The target is a bacterial Tn5 transposase dimerisation domain-containing protein.

Target sequence: MTLVSRTAPTTSALLFLNDFDWKILFAKFNPNKKIPKRPPTMKQITTWIAQLGGFLARKGDGEPGVTHIWRGLKKLADMIEGAQLIRNICG

Starting nanobody, numbered sequentially along the chain: EVKLVESGGGLVQPGGSLRLSCAASGSSFIFLMMGWYRQTPGKQRDLVADILPDGNTEYGDSVKGRFTISRDNTKNTVYLQMNSLKPEDTAVYYCYGMYGVRSRYWGQGTQVTVSS

Backbone model:
Amino acid sequence: MTLVSRTAPTTSALLFLNDFDWKILFAKFNPNKKIPKRPPTMKQITTWIAQLGGFLARKGDGEPGVTHIWRGLKKLADMIEGAQLIRNICG
Amino acid sequence: EVKLVESGGGLVQPGGSLRLSCAASGSSFIFLMMGWYRQTPGKQRDLVADILPDGNTEYGDSVKGRFTISRDNTKNTVYLQMNSLKPEDTAVYYCYGMYGVRSRYWGQGTQVTVSS
């Protein structure tokens, strides 16, 4: 009998953001700054997502835990949805 | 794709209890954050509870201490035990699942009515 293997998605797949998504994330943490042409590093994206989820990112706090990342992703998904509603209304 | 089917809603008196179930189709259930939102007429959906793949939970402030979320990964099912129900809990309850910002799934909703 062959066991069905379930492959856990990678952290990269969990944190995948398209151009619209990471620009929203950038704007949240860098208000009034020009959106860069290139996306931020994955490390920066991970830190910002975790900060949305309650990670304090103080000097010496180490890396964010999985709970902060999941809660941050939920908040980011809500922000993306809201931004898309405004885009649809304003064209 | 993940499909979610809620059950267990209904009419109950204040102080009563209900248990909601949400069955998920597909093989990815164990990797998802699962949870419940509710919506009252004329208002936005509010978080009721969520549960991470590792079992950590979060609750909306108005339901802490009264509601308990749990998951059974062998049955691909998430549960919401609702105790000490109040008329303010009357809403359509939606199951959801999430993996990343682009993979959110919603059920059709189940009505819970708490009426004296």

All structures and changes in binding described here were computed from modelled interfaces, and none was measured.

Round 1 made the substitution Y96R in the nanobody's CDR3, where the tyrosine grazed target K74. Predicted affinity decreased, and the starting design remained the running best. The variant could not be placed with confidence, but a positive charge beside a target lysine may have been unfavourable.

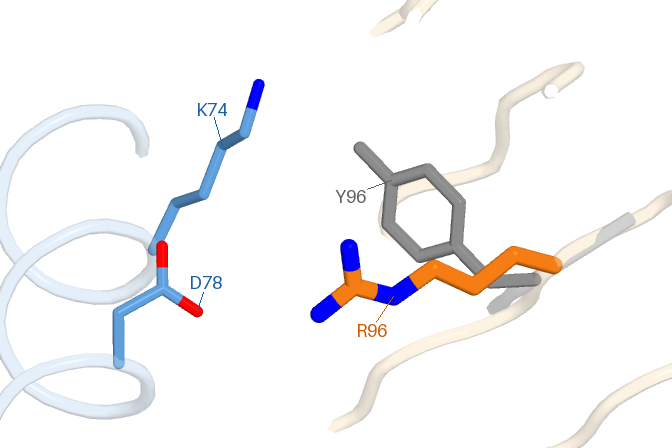
Y96R is shown near target K74 and D78, with the old side chain in gray, the new one in orange and target residues in blue. Dashes in these pictures mark polar contacts in a single prediction; only those that persist from model to model count as bonds in the text.

Round 2 tested M98Y, replacing a CDR3 methionine that lay against target L73 and K74. This was expected to reduce affinity. No reliable pose emerged; the rigid ring may have fitted these surroundings less readily than the flexible methionine.

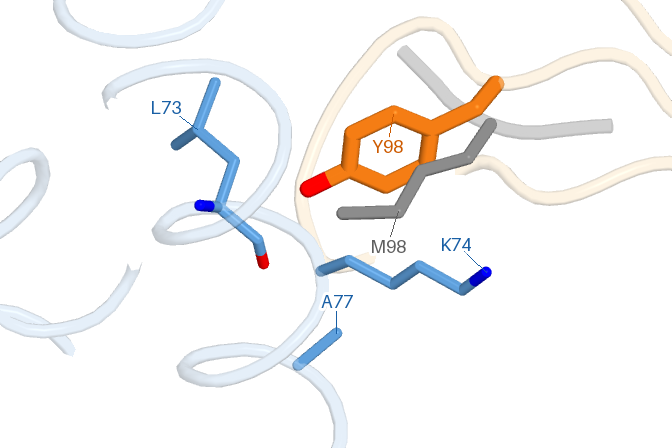
M98Y is shown with target L73, K74 and A77.

Round 3 combined S27I, D54N, Y99Q and R102F. S27 in CDR1 had no steady contact, and D54 in CDR2 brushed target V66. In CDR3, Y99 hydrogen-bonded to the backbone of target P9 and T10 and packed against P9, A13, L14 and W70, while R102 hydrogen-bonded to target N18 and paired with D21. Predicted affinity decreased sharply, and the pose was uncertain. Losing both an aromatic contact and a salt bridge was a plausible cause, though neither was tested separately.

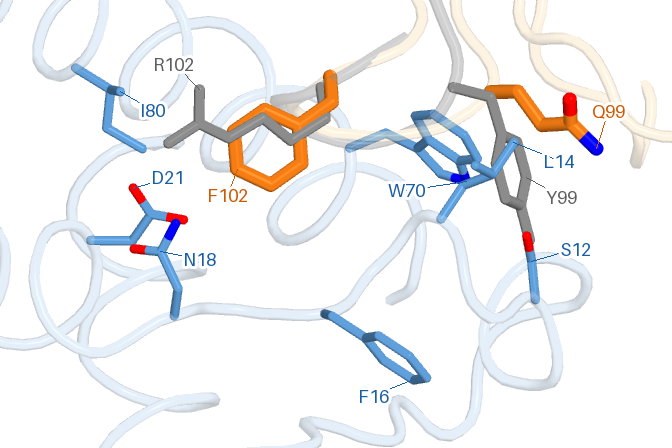
R102F and Y99Q are shown with target residues including L14, N18, D21 and W70.

Round 4 paired F31L with D50R. F31 in CDR1 rested on target T7, A8 and P9, and D50 in CDR2 formed salt bridges with target R71 and K74. The pair was expected to reduce affinity greatly. Without a dependable pose the cause was unclear, but reversing a charge that faced two basic residues was the likelier culprit.

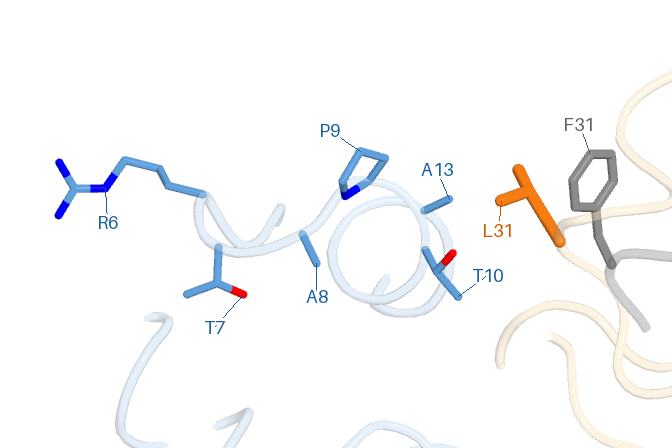
F31L is shown beside target R6 to T10 and A13.

In round 5, Y96W enlarged the aromatic residue that skimmed target K74. Predicted affinity decreased. The tryptophan did pack against K74, and elsewhere binder L32 reached target P9, M33 reached K74 and N56 hydrogen-bonded to R71. However, binder F31 left target A8 and P9, and M33 left W70. The larger ring may have shifted the interface at a cost that outweighed the gains.

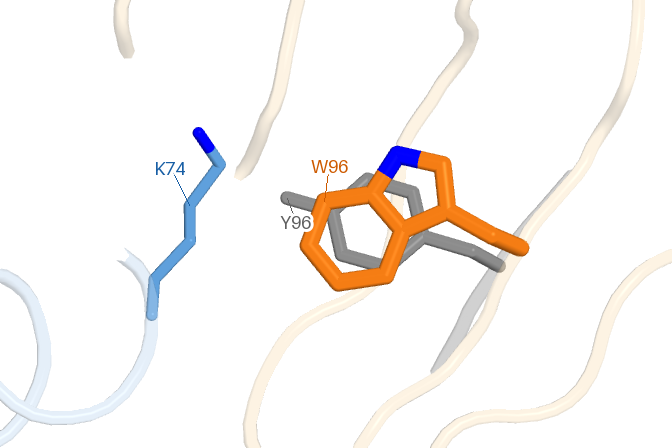
Y96W is shown with target K74.

Round 6 introduced I30Q, F31L, L52I and V101P. In CDR1, I30 touched target R6 and F31 covered T7 to P9. L52 in CDR2 lay on target T67 and W70, and V101 in CDR3 sat among target L17, L76, A77 and I80. Predicted affinity increased, and all four substitutions entered the running best.

Q30 now grazed target P9, L31 packed on it, and I52 met V66 and W70. P101 kept the valine's partners and added L73. Binder M33 gained target K74, P53 gained P9 and M98 gained W70, while Y99 gave up P9, T10 and L14 and settled on F16. A compact, rigid proline may have suited the nonpolar patch between the target's helices, but no single substitution could be credited.

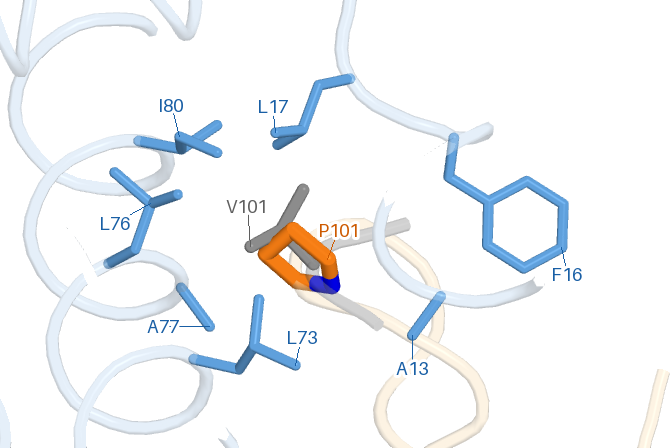
V101P is shown among target residues including L17, L73, L76, A77 and I80.

Round 7 applied D54N, E58D, Y96W and Y99F. In CDR2, D54 lightly touched target V66, and E58 both packed and formed a salt bridge with R71. Binder Y96 now lay on target K74, and Y99 on F16. The set was expected to reduce affinity. N54 stayed peripheral, D58 kept only the salt bridge, W96 remained on K74, and F99 merely brushed A13, F16 and W70. Binder L31 lost target P9, although L32 and N56 gained contacts. Looser packing at 99 may have contributed, as may W96, which had already been unfavourable alone.

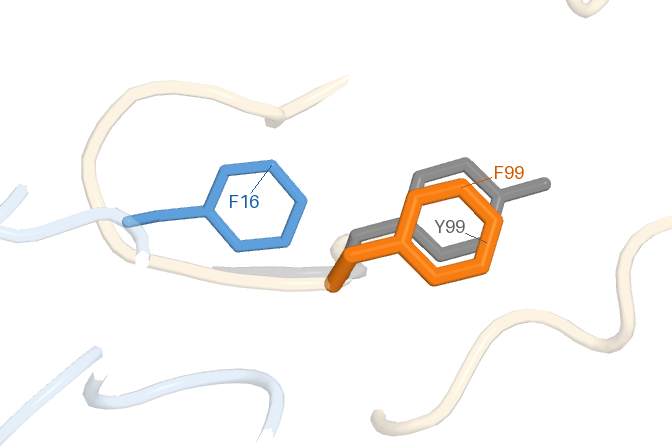
Y99F is shown with target F16.

Round 8 joined D50K and Y96W, both at positions facing target K74, the aspartate through a salt bridge and the tyrosine through packing. Predicted affinity decreased steeply, and no trustworthy pose was found. Lysine at 50 probably turned attraction into repulsion, on top of any cost from the tryptophan.

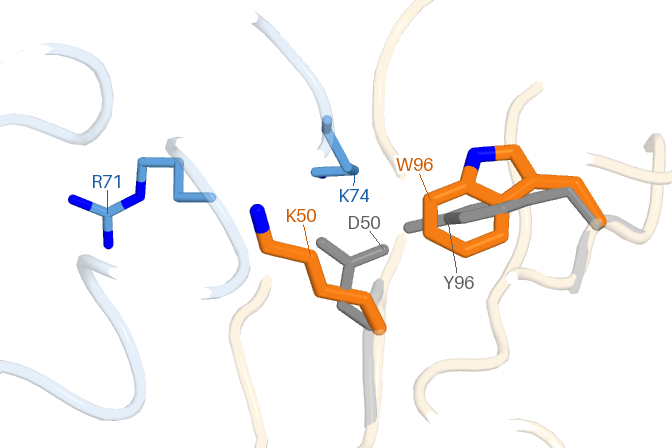
D50K and Y96W are laid onto the earlier design's pose near target R71 and K74.

Round 9 isolated E58D, shortening the acid that lay along target R71 and paired with it. Predicted affinity was essentially unchanged, so E58 stayed. The aspartate lost the packing but kept the salt bridge, and hydrogen bonds appeared from binder N56 to target T67 and from R102 to the backbone of F16. Side-chain length seemed to matter little while the charge pair survived.

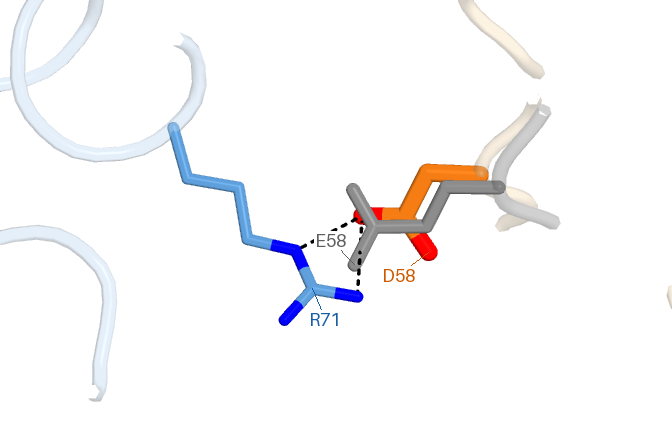
E58D is shown with target R71.

Round 10 tried I52L and D54S in CDR2, where I52 packed against target V66 and W70 and D54 just reached V66. The pair was expected to leave affinity about the same and was not retained. Leucine kept both partners and serine made no steady contact, so little of substance appeared to change.

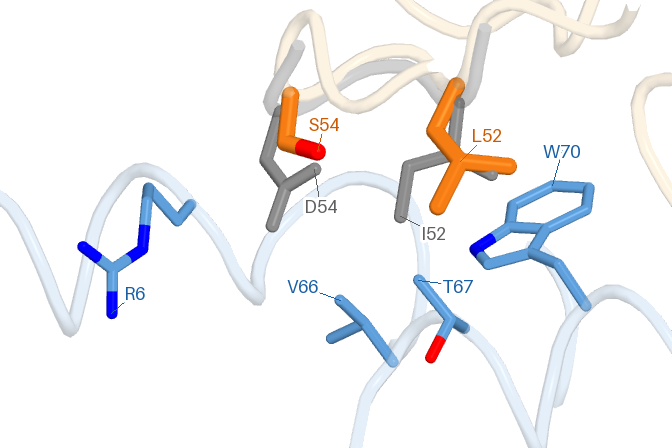
I52L and D54S are shown with target R6, V66, T67 and W70.

Round 11 brought together D50Y, Y96K, Y99F and P101Y. Binder D50 and Y96 engaged target K74, Y99 touched F16, and P101 nestled among L17, L73, L76, A77 and I80. A large decrease in predicted affinity followed, with no convincing pose. The lost salt bridge, a lysine beside K74 and a bulky ring in the proline's place could each have contributed.

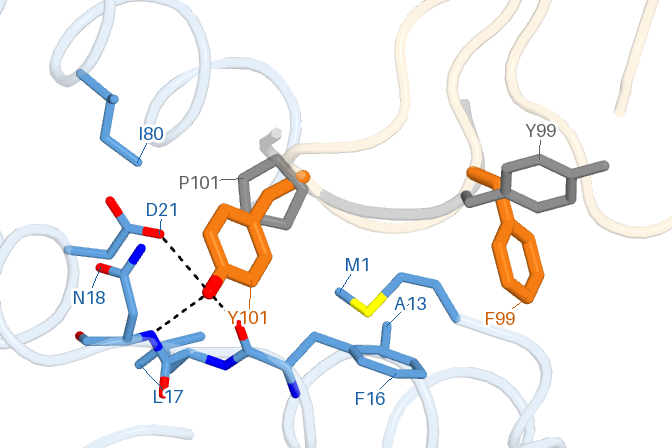
P101Y and Y99F are shown with target residues including F16, L17 and I80.

Round 12 combined Q30I with M98Y. Q30 had only glancing contact with target P9, whereas M98 packed against W70, L73 and K74. Together they were expected to enhance affinity, and the variant became the running best.

The restored I30 made no steady contact. Y98 packed on target W70, and binder L32 gained A13 and W70, while L31 lost P9 and P101 lost L73 and L76. An aromatic partner for W70 may have helped, though the two substitutions were not separated. Since the same I30 and Y98 had fared poorly in round 2, their value apparently depended on the changes at 31, 52 and 101 made in between.

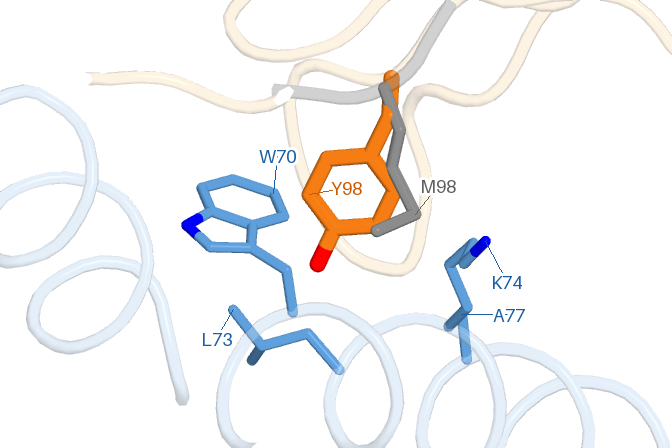
M98Y is shown with target W70, L73, K74 and A77.

Round 13 made I52L alone, at a residue now packed against target W70. Predicted affinity decreased markedly, and the variant had no reliable pose. The contacts did not explain so large an effect from an isomeric side chain, especially one tolerated in round 10.

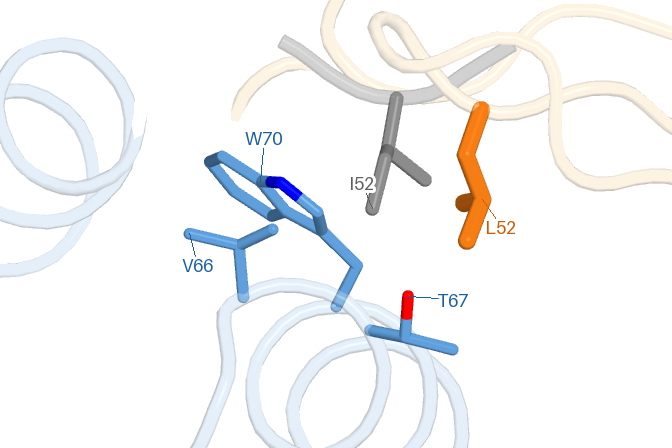
I52L is shown with target V66, T67 and W70.

In round 14, P53S replaced a CDR2 proline that rested on target P9. Predicted affinity increased, and the serine was carried into the running best. S53 made only slight contact with P9, but neighbouring I52 now packed against it. Removing the proline's backbone constraint may have let the loop settle more comfortably.

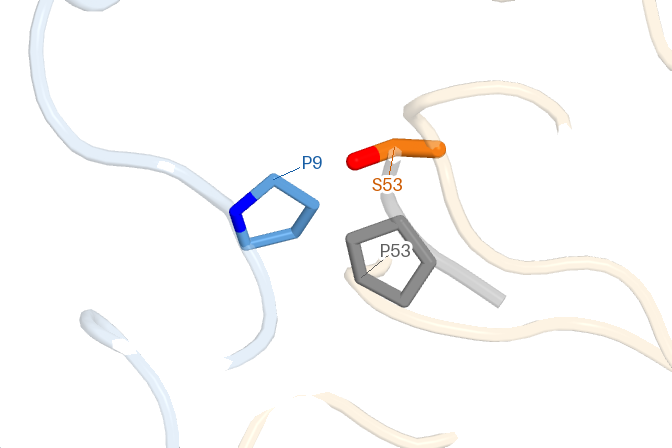
P53S is shown near target P9, with the old binder laid onto the new pose.

Round 15 paired I52L with S103N. I52 spanned target P9 and W70, and S103 in CDR3 had no steady partner. Predicted affinity held about level, and the running best stood. L52 kept both contacts and N103 made no lasting one, while binder Y96 lost target K74 and P101 lost L17. Leucine's acceptability at 52 thus seemed to vary with the surrounding sequence.

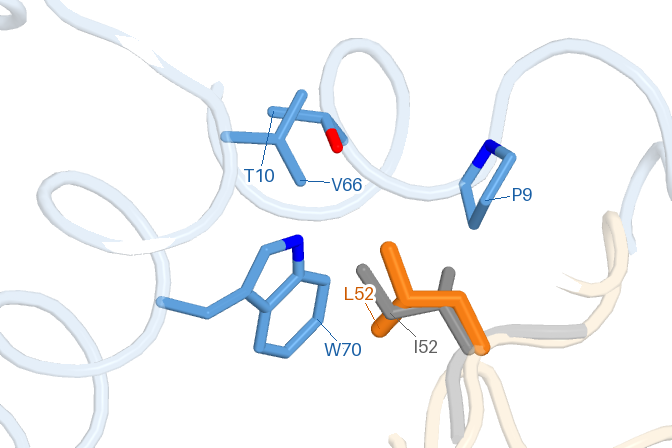
I52L is shown with target P9, T10, V66 and W70.

Round 16 tested L31F and D54S. L31 by now had no steady contact, and D54 lay against target P9. No appreciable change in affinity was expected, and neither substitution was kept. F31 likewise found no partner, and S54 retained P9, although binder I52 lost it. Position 54 apparently did not need its charge here.

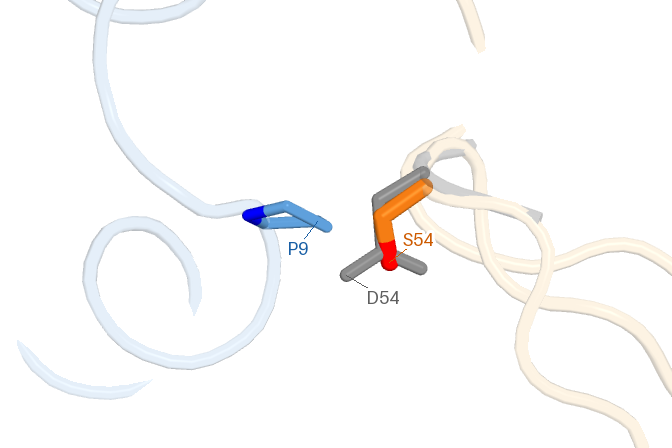
D54S is shown with target P9.

Round 17 made Y98P and R104K in CDR3. Y98 packed against target W70 and L73, while R104 lay over A77 and D78 and formed salt bridges with D78 and E81. Predicted affinity decreased greatly, leaving no credible pose. Proline removed the aromatic surface and may have distorted the loop, and lysine may have bridged two acids less well than arginine's broad guanidinium group. Their shares could not be separated.

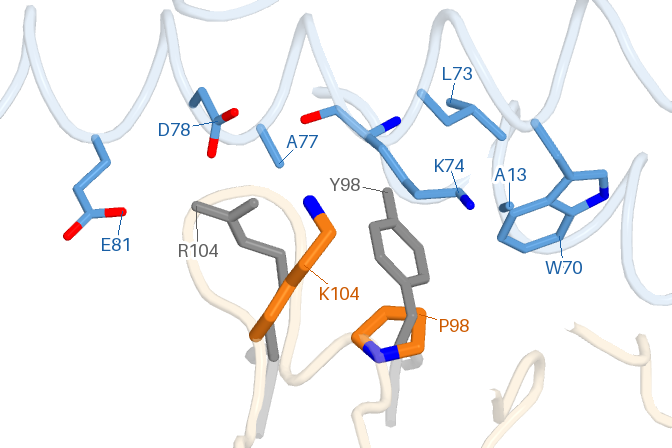
R104K and Y98P are laid onto the earlier design's pose near target residues including W70, L73, D78 and E81.

Round 18 tested D50S, at the aspartate paired with target K74. It was expected to reduce affinity severely. The pose was again uncertain, but a small neutral residue should neither crowd nor repel the lysine, so the result suggested that the acid itself was needed. That reading fitted the large losses in the variants carrying arginine, lysine or tyrosine there.

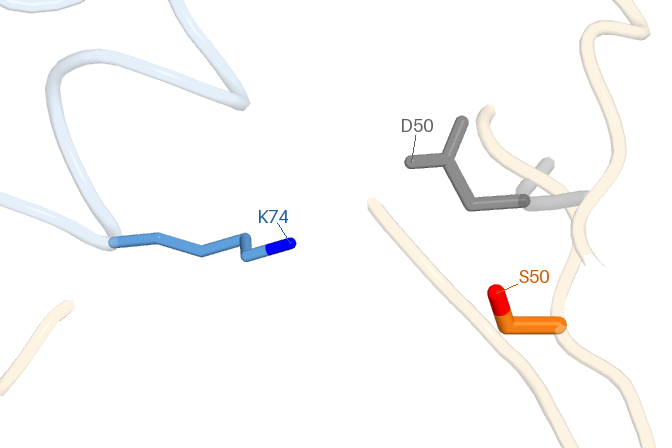
D50S is shown with target K74.

The best design overall came from round 14 and differed from the start by F31L, L52I, P53S, M98Y and V101P. Its predicted affinity was far higher than the starting nanobody's, and its interface was modelled with moderate confidence.

Final sequence: EVKLVESGGGLVQPGGSLRLSCAASGSSFILLMMGWYRQTPGKQRDLVADIISDGNTEYGDSVKGRFTISRDNTKNTVYLQMNSLKPEDTAVYYCYGYYGPRSRYWGQGTQVTVSS

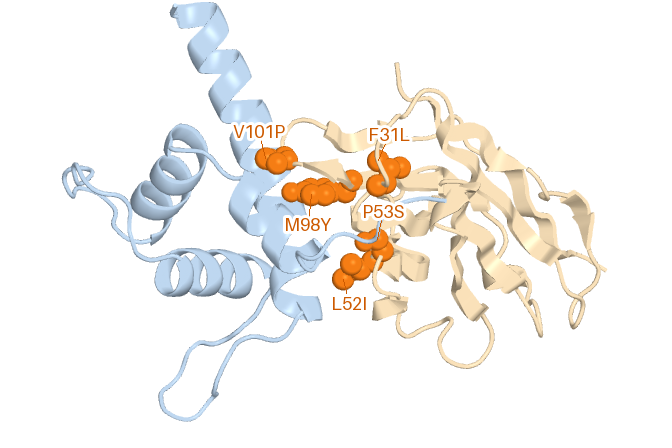
The final complex is shown with the target in pale blue, the binder in pale orange and the side chains that differ from the start as orange spheres.

For this target, the predictions favour a nonpolar centre flanked by complementary charges. Target W70 was surrounded by binder L32, M33, I52 and Y98, with L32 and I52 also covering P9 and serine preferred to proline at neighbouring 53. Binder Y99 met target F16, and the compact P101 fitted against L17, A77 and I80. The best-supported requirement was an acid at binder 50 for target K74, which also received a hydrogen bond from framework Y37 and packing from M33 and Y96. Either acid served at 58 opposite target R71. Arginines at 102 and 104 answered target D21 and the D78 and E81 pair, though both were changed only alongside other substitutions.

The predictions disfavour removing or reversing the charge at binder 50 and placing arginine or tryptophan at 96. Less directly, they argue against proline at 98, replacing Y99 or adding bulk at 101. Positions 31, 54 and 103 appeared more forgiving, while the choices at 52 and 98 depended on the rest of the design, with isoleucine the safer residue at 52.